The target is a DUF3060 domain-containing protein from Deinococcus: MPTSHTSPLAAALVAVLALHGVTAAQSATMTVPGLGQVLAGNATRQTLDCQGGAMTVNGNDNRVTLKGRCLRVSVNGNGNTVTAGTVGQIIVHGRGNAVRWHRAISGTRPAATLTGSGNTTPHY

The starting binder is a nanobody, numbered sequentially along its chain: QVQLVESGGGLVQPGGRLRLSCAASGFTSGILGMQWYRQSPGTERELVAAINLADGITDYGDSVKGRFTISRDNAKTTVYLEMNSLKPEDTATYYCSAWEGFRQYWGRGTQVTVSS

The predicted pose of the binder on its target:
Amino acid sequence: MPTSHTSPLAAALVAVLALHGVTAAQSATMTVPGLGQVLAGNATRQTLDCQGGAMTVNGNDNRVTLKGRCLRVSVNGNGNTVTAGTVGQIIVHGRGNAVRWHRAISGTRPAATLTGSGNTTPHY
Amino acid sequence: QVQLVESGGGLVQPGGRLRLSCAASGFTSGILGMQWYRQSPGTERELVAAINLADGITDYGDSVKGRFTISRDNAKTTVYLEMNSLKPEDTATYYCSAWEGFRQYWGRGTQVTVSS
Repeated sequence: MPTSHTSPLAAALVAVLALHGVTAAQSATMTVPGLGQVLAGNATRQTLDCQGGAMTVNGNDNRVTLKGRCLRVSVNGNGNTVTAGTVGQIIVHGRGNAVRWHRAISGTRPAATLTGSGNTTPHY
Repeated sequence: QVQLVESGGGLVQPGGRLRLSCAASGFTSGILGMQWYRQSPGTERELVAAINLADGITDYGDSVKGRFTISRDNAKTTVYLEMNSLKPEDTATYYCSAWEGFRQYWGRGTQVTVSS
């Protein structure tokens, strides 16, 4: 009897899975004055809207899809995969992170600062 | 246990300067960011400055841009507020705040008085 496979989880909501019996990994997002939107979590799968601002992903093994225009995408941690449409600036600290981007807000590519190892910003 | 301790407040003349410090301790996971707020009697607490400890990016309230600077000590979870060109309207209790996960923590505040 499969317990729910995790989904990726879920948002303001909770998600879960069990396949296997796995519940969705717990995450939290909020808008913090002066700091923008922040996701703090591990092993989550989320779709969030940058709404023209900054998004920080803090944690490990997250899979995040970002809608809207993102002035800045910041990733701190390991093993995160972020897929964004339109991006101005990308900042990554850690290991093995990927920030996939489609369009730059200005110029032909987002401004990118990558620190650590194994971090990439693939264009799609 | 979580503590935020502000220091460096005092009395200063208009045009003067002060440096506030906020030392954070007792946090069990990473601090996402730290902020300075201020409040005068009869008013709402307002954001003065913020720093994202993940990427180092800062933001400021409009009334202090160009005069105040927030910074951090890389070796410790301490942030500073350098306050220049102080005006009487900067008189307030200044509070340090820090975010860990979903929780916002506050210090007890330090008084800044700008008066001739």

All structures and binding outcomes here are predicted rather than measured.

## Step 1: G33R, Q35V and D55P

Together, G33R, Q35V and D55P bring a predicted loss. In the parent (the best design so far), Gln35 hydrogen-bonds to the backbone of target Pro33, while Asp55 forms a salt bridge with target Arg72 and a hydrogen bond with Ser74. Valine and proline side chains cannot make these bonds, though the variant has no reliable pose to confirm that explanation.

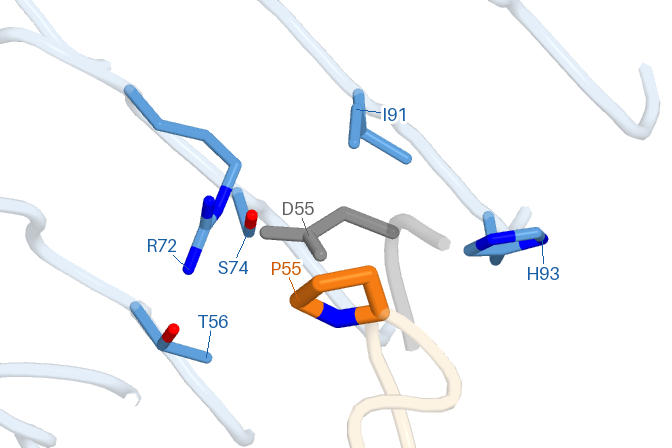
D55P, with the old side chain gray, the new one orange, and target residues including Arg72 and Ser74 blue. Each close-up shows one of several predicted models, with close polar atoms joined by dashes; a bond that most other predictions lack is treated as absent in the text.

## Step 2: D55Y

D55Y leaves predicted binding about the same. The binder shifts, giving up this position's bonds to target Arg72 and Ser74, while the tyrosine lies against Ile91 and hydrogen-bonds to His93. The exchange seems roughly even, and Asp55 stays.

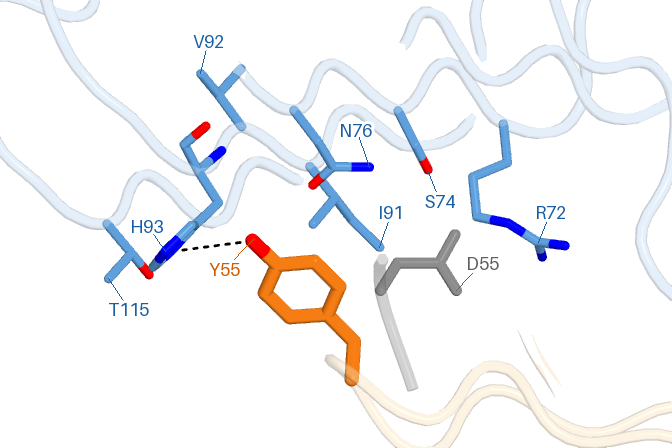
D55Y beside target Arg72, Ile91 and His93.

## Step 3: A50E, I57V and G101P

A large predicted loss follows A50E, I57V and G101P. The variant cannot be placed with confidence. The parent's small Ala50 fits against target Gly34 and Leu35, where a charged glutamate may be hard to accommodate, but its effect is not isolated.

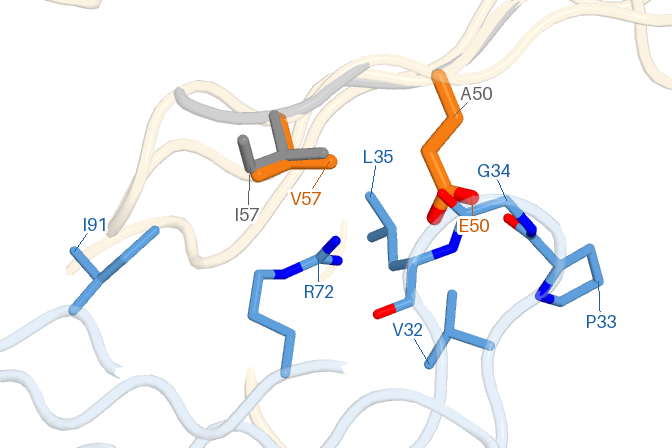
A50E and I57V overlaid on the parent's pose, near target Gly34, Leu35 and Arg72.

## Step 4: L32W

The replacement L32W, in the CDR1 loop, gives a predicted gain. Leucine rests on target Val38, whereas tryptophan, in a shifted pose, also reaches Val32, Leu35 and Asn58. Its broad ring probably covers this largely hydrophobic patch better. Binder Phe102 also picks up target Thr29, and this design becomes the parent.

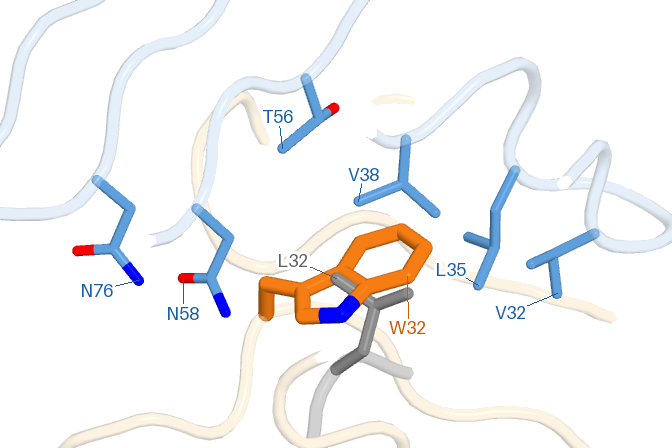
L32W among target Val32, Leu35, Val38 and Asn58.

## Step 5: I57W

In CDR2, I57W makes little predicted difference. Tryptophan leans on target Arg72 just as isoleucine does, so the extra bulk finds no new partner. The parent is unchanged.

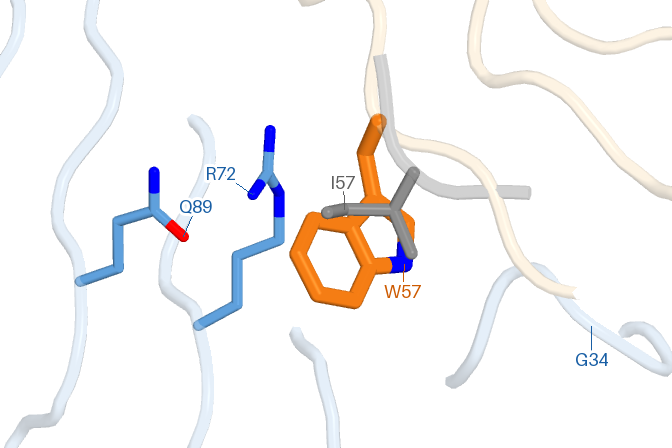
I57W near target Gly34, Arg72 and Gln89.

## Step 6: D55L, I57F and F102S

With D55L, I57F and F102S, the prediction holds level, and none is kept. In a shifted pose, binder Leu55 trades the salt bridge for packing against target Ser74, Ile91 and His93, while Phe57 stays on target Arg72. Binder Phe102 spans target Ala28, Thr29, Met30, Leu39 and Ala40, but serine retains only Met30. New packing may offset what is lost.

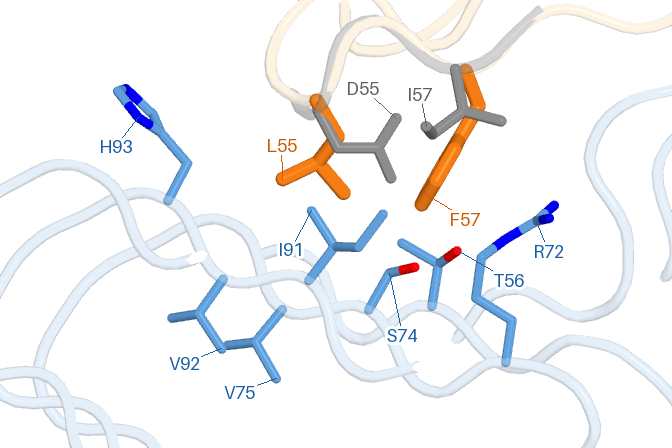
D55L and I57F near target Arg72, Ile91 and His93, with the parent overlaid on the new pose.

## Step 7: F102W

F102W, in CDR3, yields neither a predicted gain nor a loss, so Phe102 remains. Tryptophan keeps only target Ala28 from phenylalanine's partners, suggesting that broad coverage here is not essential.

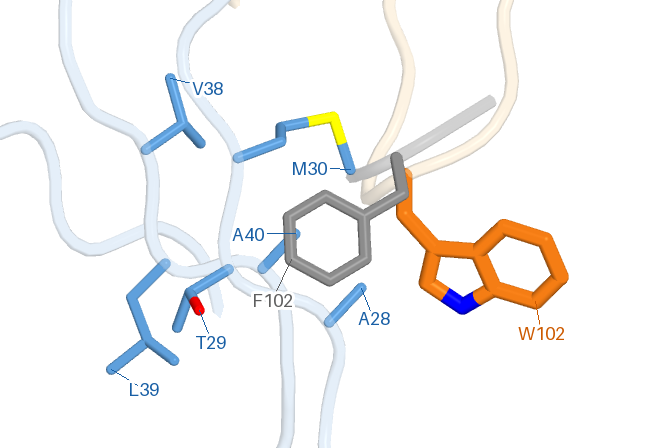
F102W beside target Ala28, Thr29 and Met30.

## Step 8: I51T, I57R and G101N

Combining I51T, I57R and G101N produces a predicted loss. Binder positions 51 and 101 only graze the target, before and after. The likelier cause is Arg57, which reaches target Leu71 but puts a positive charge near Arg72, where isoleucine offers neutral packing.

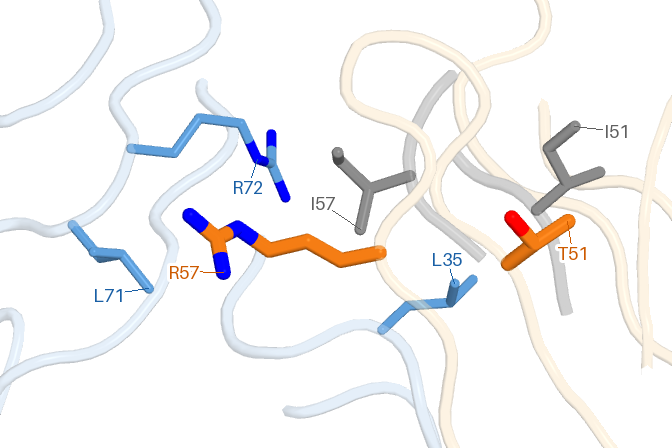
I57R and I51T with target Leu35, Leu71 and Arg72.

## Step 9: G30F, G33S and D59E

G30F, G33S and D59E cause a large predicted loss, leaving no dependable pose. The parent's Gly30 and Gly33 make only glancing contact, and its Asp59 sits against target Gly34. These contacts do not explain the drop, though replacing glycines may disturb the shape of CDR1.

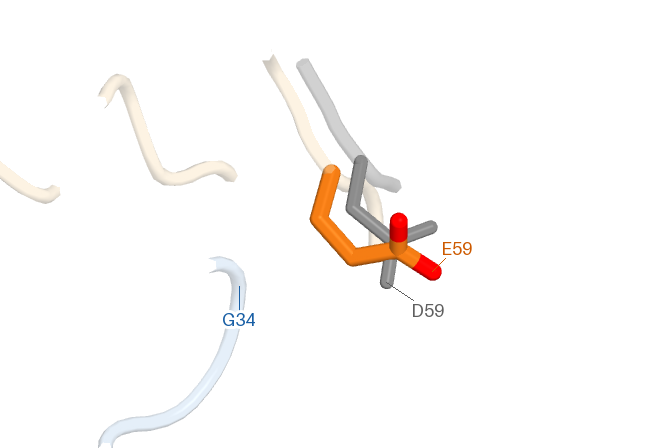
D59E next to target Gly34.

## Step 10: N52R, D59W and G101R

For N52R, D59W and G101R, the result is a large predicted loss. The pose moves, and binder Arg52 gives up asparagine's hydrogen bond to target Thr56, landing against Leu35 and near Arg72. Charge repulsion is again plausible, though not isolated. Binder Trp59 still meets target Gly34, and Arg101 finds no lasting partner.

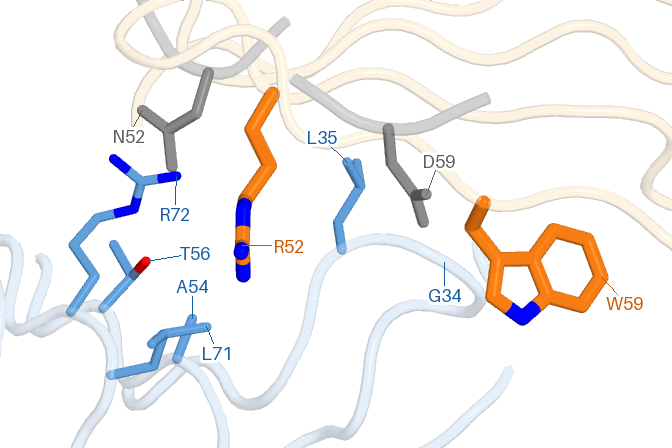
N52R and D59W with target Gly34, Leu35, Thr56 and Arg72.

## Step 11: G33N, D55R and F102Y

G33N, D55R and F102Y lead to a large predicted loss. Reversing the charge at binder position 55 could turn attraction to target Arg72 into repulsion, and Gly33 is replaced again. Without a trustworthy pose, these remain guesses.

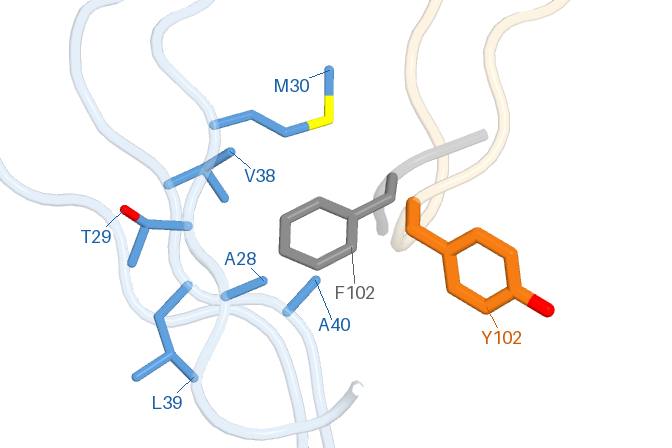
F102Y overlaid on the parent's pose, near target Ala28, Met30 and Leu39.

## Step 12: W32E, Q35T and E100D

The set W32E, Q35T and E100D shows a large predicted loss, with no convincing placement on the target. Glutamate would bring a charge to the hydrophobic patch under binder Trp32, and threonine may be too short to reach the backbone of target Pro33. Either could matter, while the parent's Glu100 only brushes target Asn58.

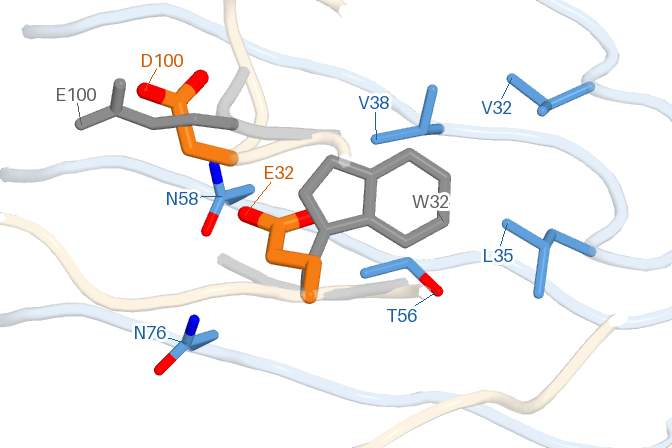
W32E and E100D overlaid on the parent's pose, near target Val32, Leu35, Val38 and Asn58.

## Step 13: I57W, D59T and F102V

I57W, D59T and F102V deliver a large predicted gain and are all carried forward. Binder Trp57 now contacts target Leu35 and Ala54 as well as Arg72. Thr59 adds a hydrogen bond to the backbone of target Gly34, and the smaller Val102 keeps target Ala28, Thr29 and Met30. Hydrogen bonds from binder Asn52 to target Thr56 and from Asp55 to target Ser74 disappear.

Since I57W alone is neutral, the gain probably depends on one or both of the other replacements, perhaps acting together with it.

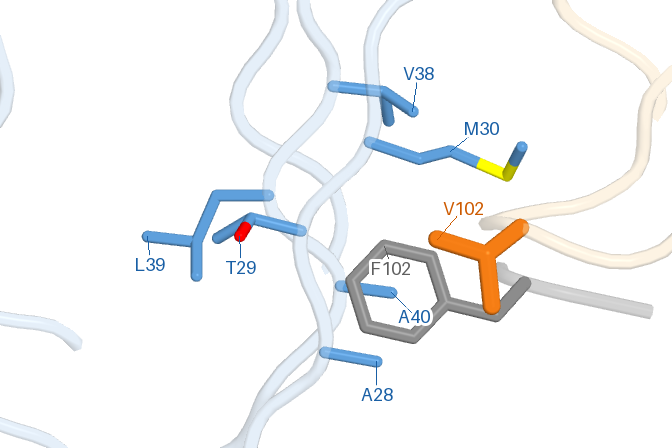
F102V beside target Ala28, Thr29 and Met30.

## Step 14: A54N, T59Y and G101D

A predicted gain comes with A54N, T59Y and G101D, making this the new parent. Two binder positions with little previous contact find polar partners: Asn54 hydrogen-bonds to target Asn76, and Asp101 bonds to target Asn58 while touching Ala40. These additions may outweigh the backbone bond lost at position 59, where tyrosine simply rests on target Gly34.

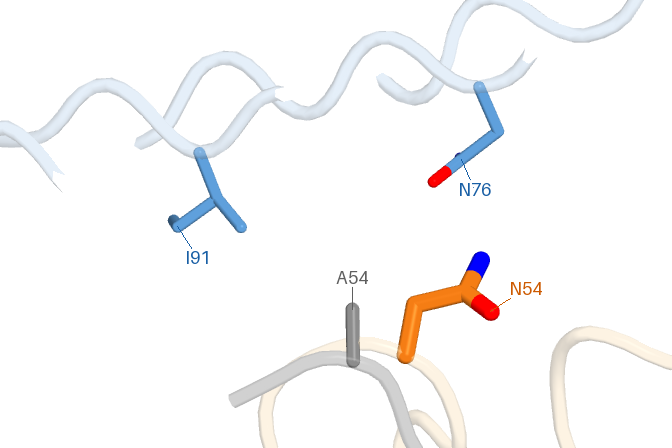
A54N near target Asn76 and Ile91.

## Step 15: N54Y, D55E and V102I

N54Y, D55E and V102I incur a large predicted loss. Binder Tyr54 touches target Asn76 and His93 but lacks asparagine's hydrogen bond. Glu55 bonds to target Ser74 instead of Arg72, and Ile102 loses target Thr29. The longer side chains may fit less precisely, even where charge is preserved.

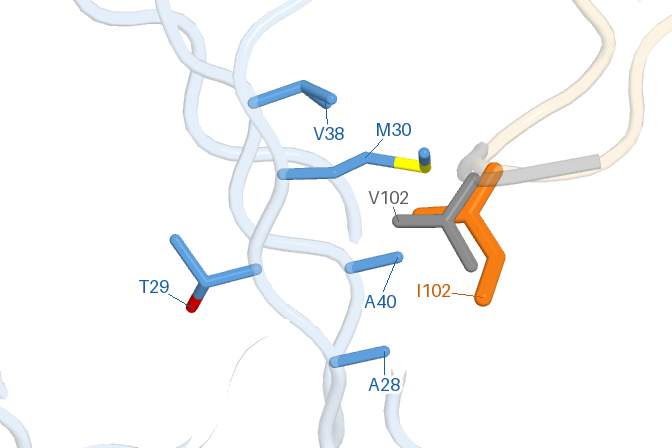
V102I beside target Ala28, Thr29 and Met30.

## Step 16: D55F

On its own, D55F gives a large predicted loss. Phenylalanine lies against target Ser74 and Ile91 but cannot form the salt bridge to Arg72, and binder Asn54 loses its packing on target Asn76. Tyrosine and leucine are tolerated here in earlier parents, so the aspartate's value seems to depend on context. Those variants shift and reach target His93, compensation that phenylalanine lacks.

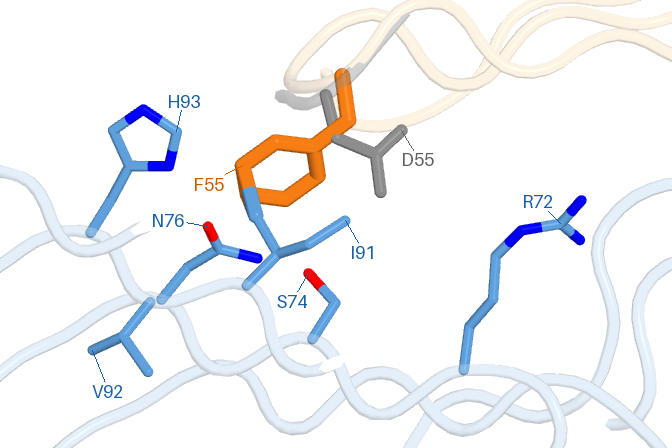
D55F among target Arg72, Ser74, Asn76 and Ile91.

## What this target wants

The best design comes from step 14, with a confidently modelled interface and a large predicted gain over the start. It carries L32W, A54N, I57W, D59Y, G101D and F102V: QVQLVESGGGLVQPGGRLRLSCAASGFTSGIWGMQWYRQSPGTERELVAAINLNDGWTYYGDSVKGRFTISRDNAKTTVYLEMNSLKPEDTATYYCSAWEDVRQYWGRGTQVTVSS

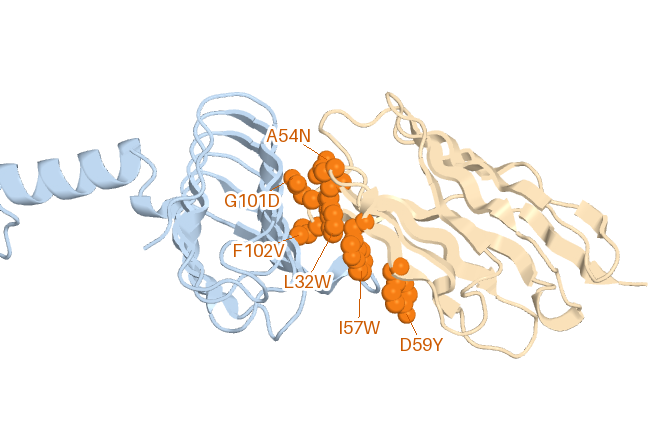
The final complex, with the target pale blue, the binder pale orange and side chains changed from the start as orange spheres.

The predictions favor hydrophobic cover for target Met30, Val32, Leu35 and Val38. The binder supplies it through Trp32, the only replacement that gains on its own, along with Trp57 and the original Trp99. A compact valine suffices at binder position 102. Around target Pro33 to Leu35, the favored binder has hydrogen-bonding Gln35, with Leu47, a small Ala50 and Tyr59 providing packing.

They also favor short polar side chains with matching partners: binder Asn54 for target Asn76, Asp101 for target Asn58 and, especially in the final design, Asp55 for target Arg72.

The changes to avoid are less certain, because most appear only in combinations. The predictions disfavor arginine at binder positions 52, 55 and 57 near target Arg72, glutamate at the packing positions 32 and 50, and replacement of binder Gly33.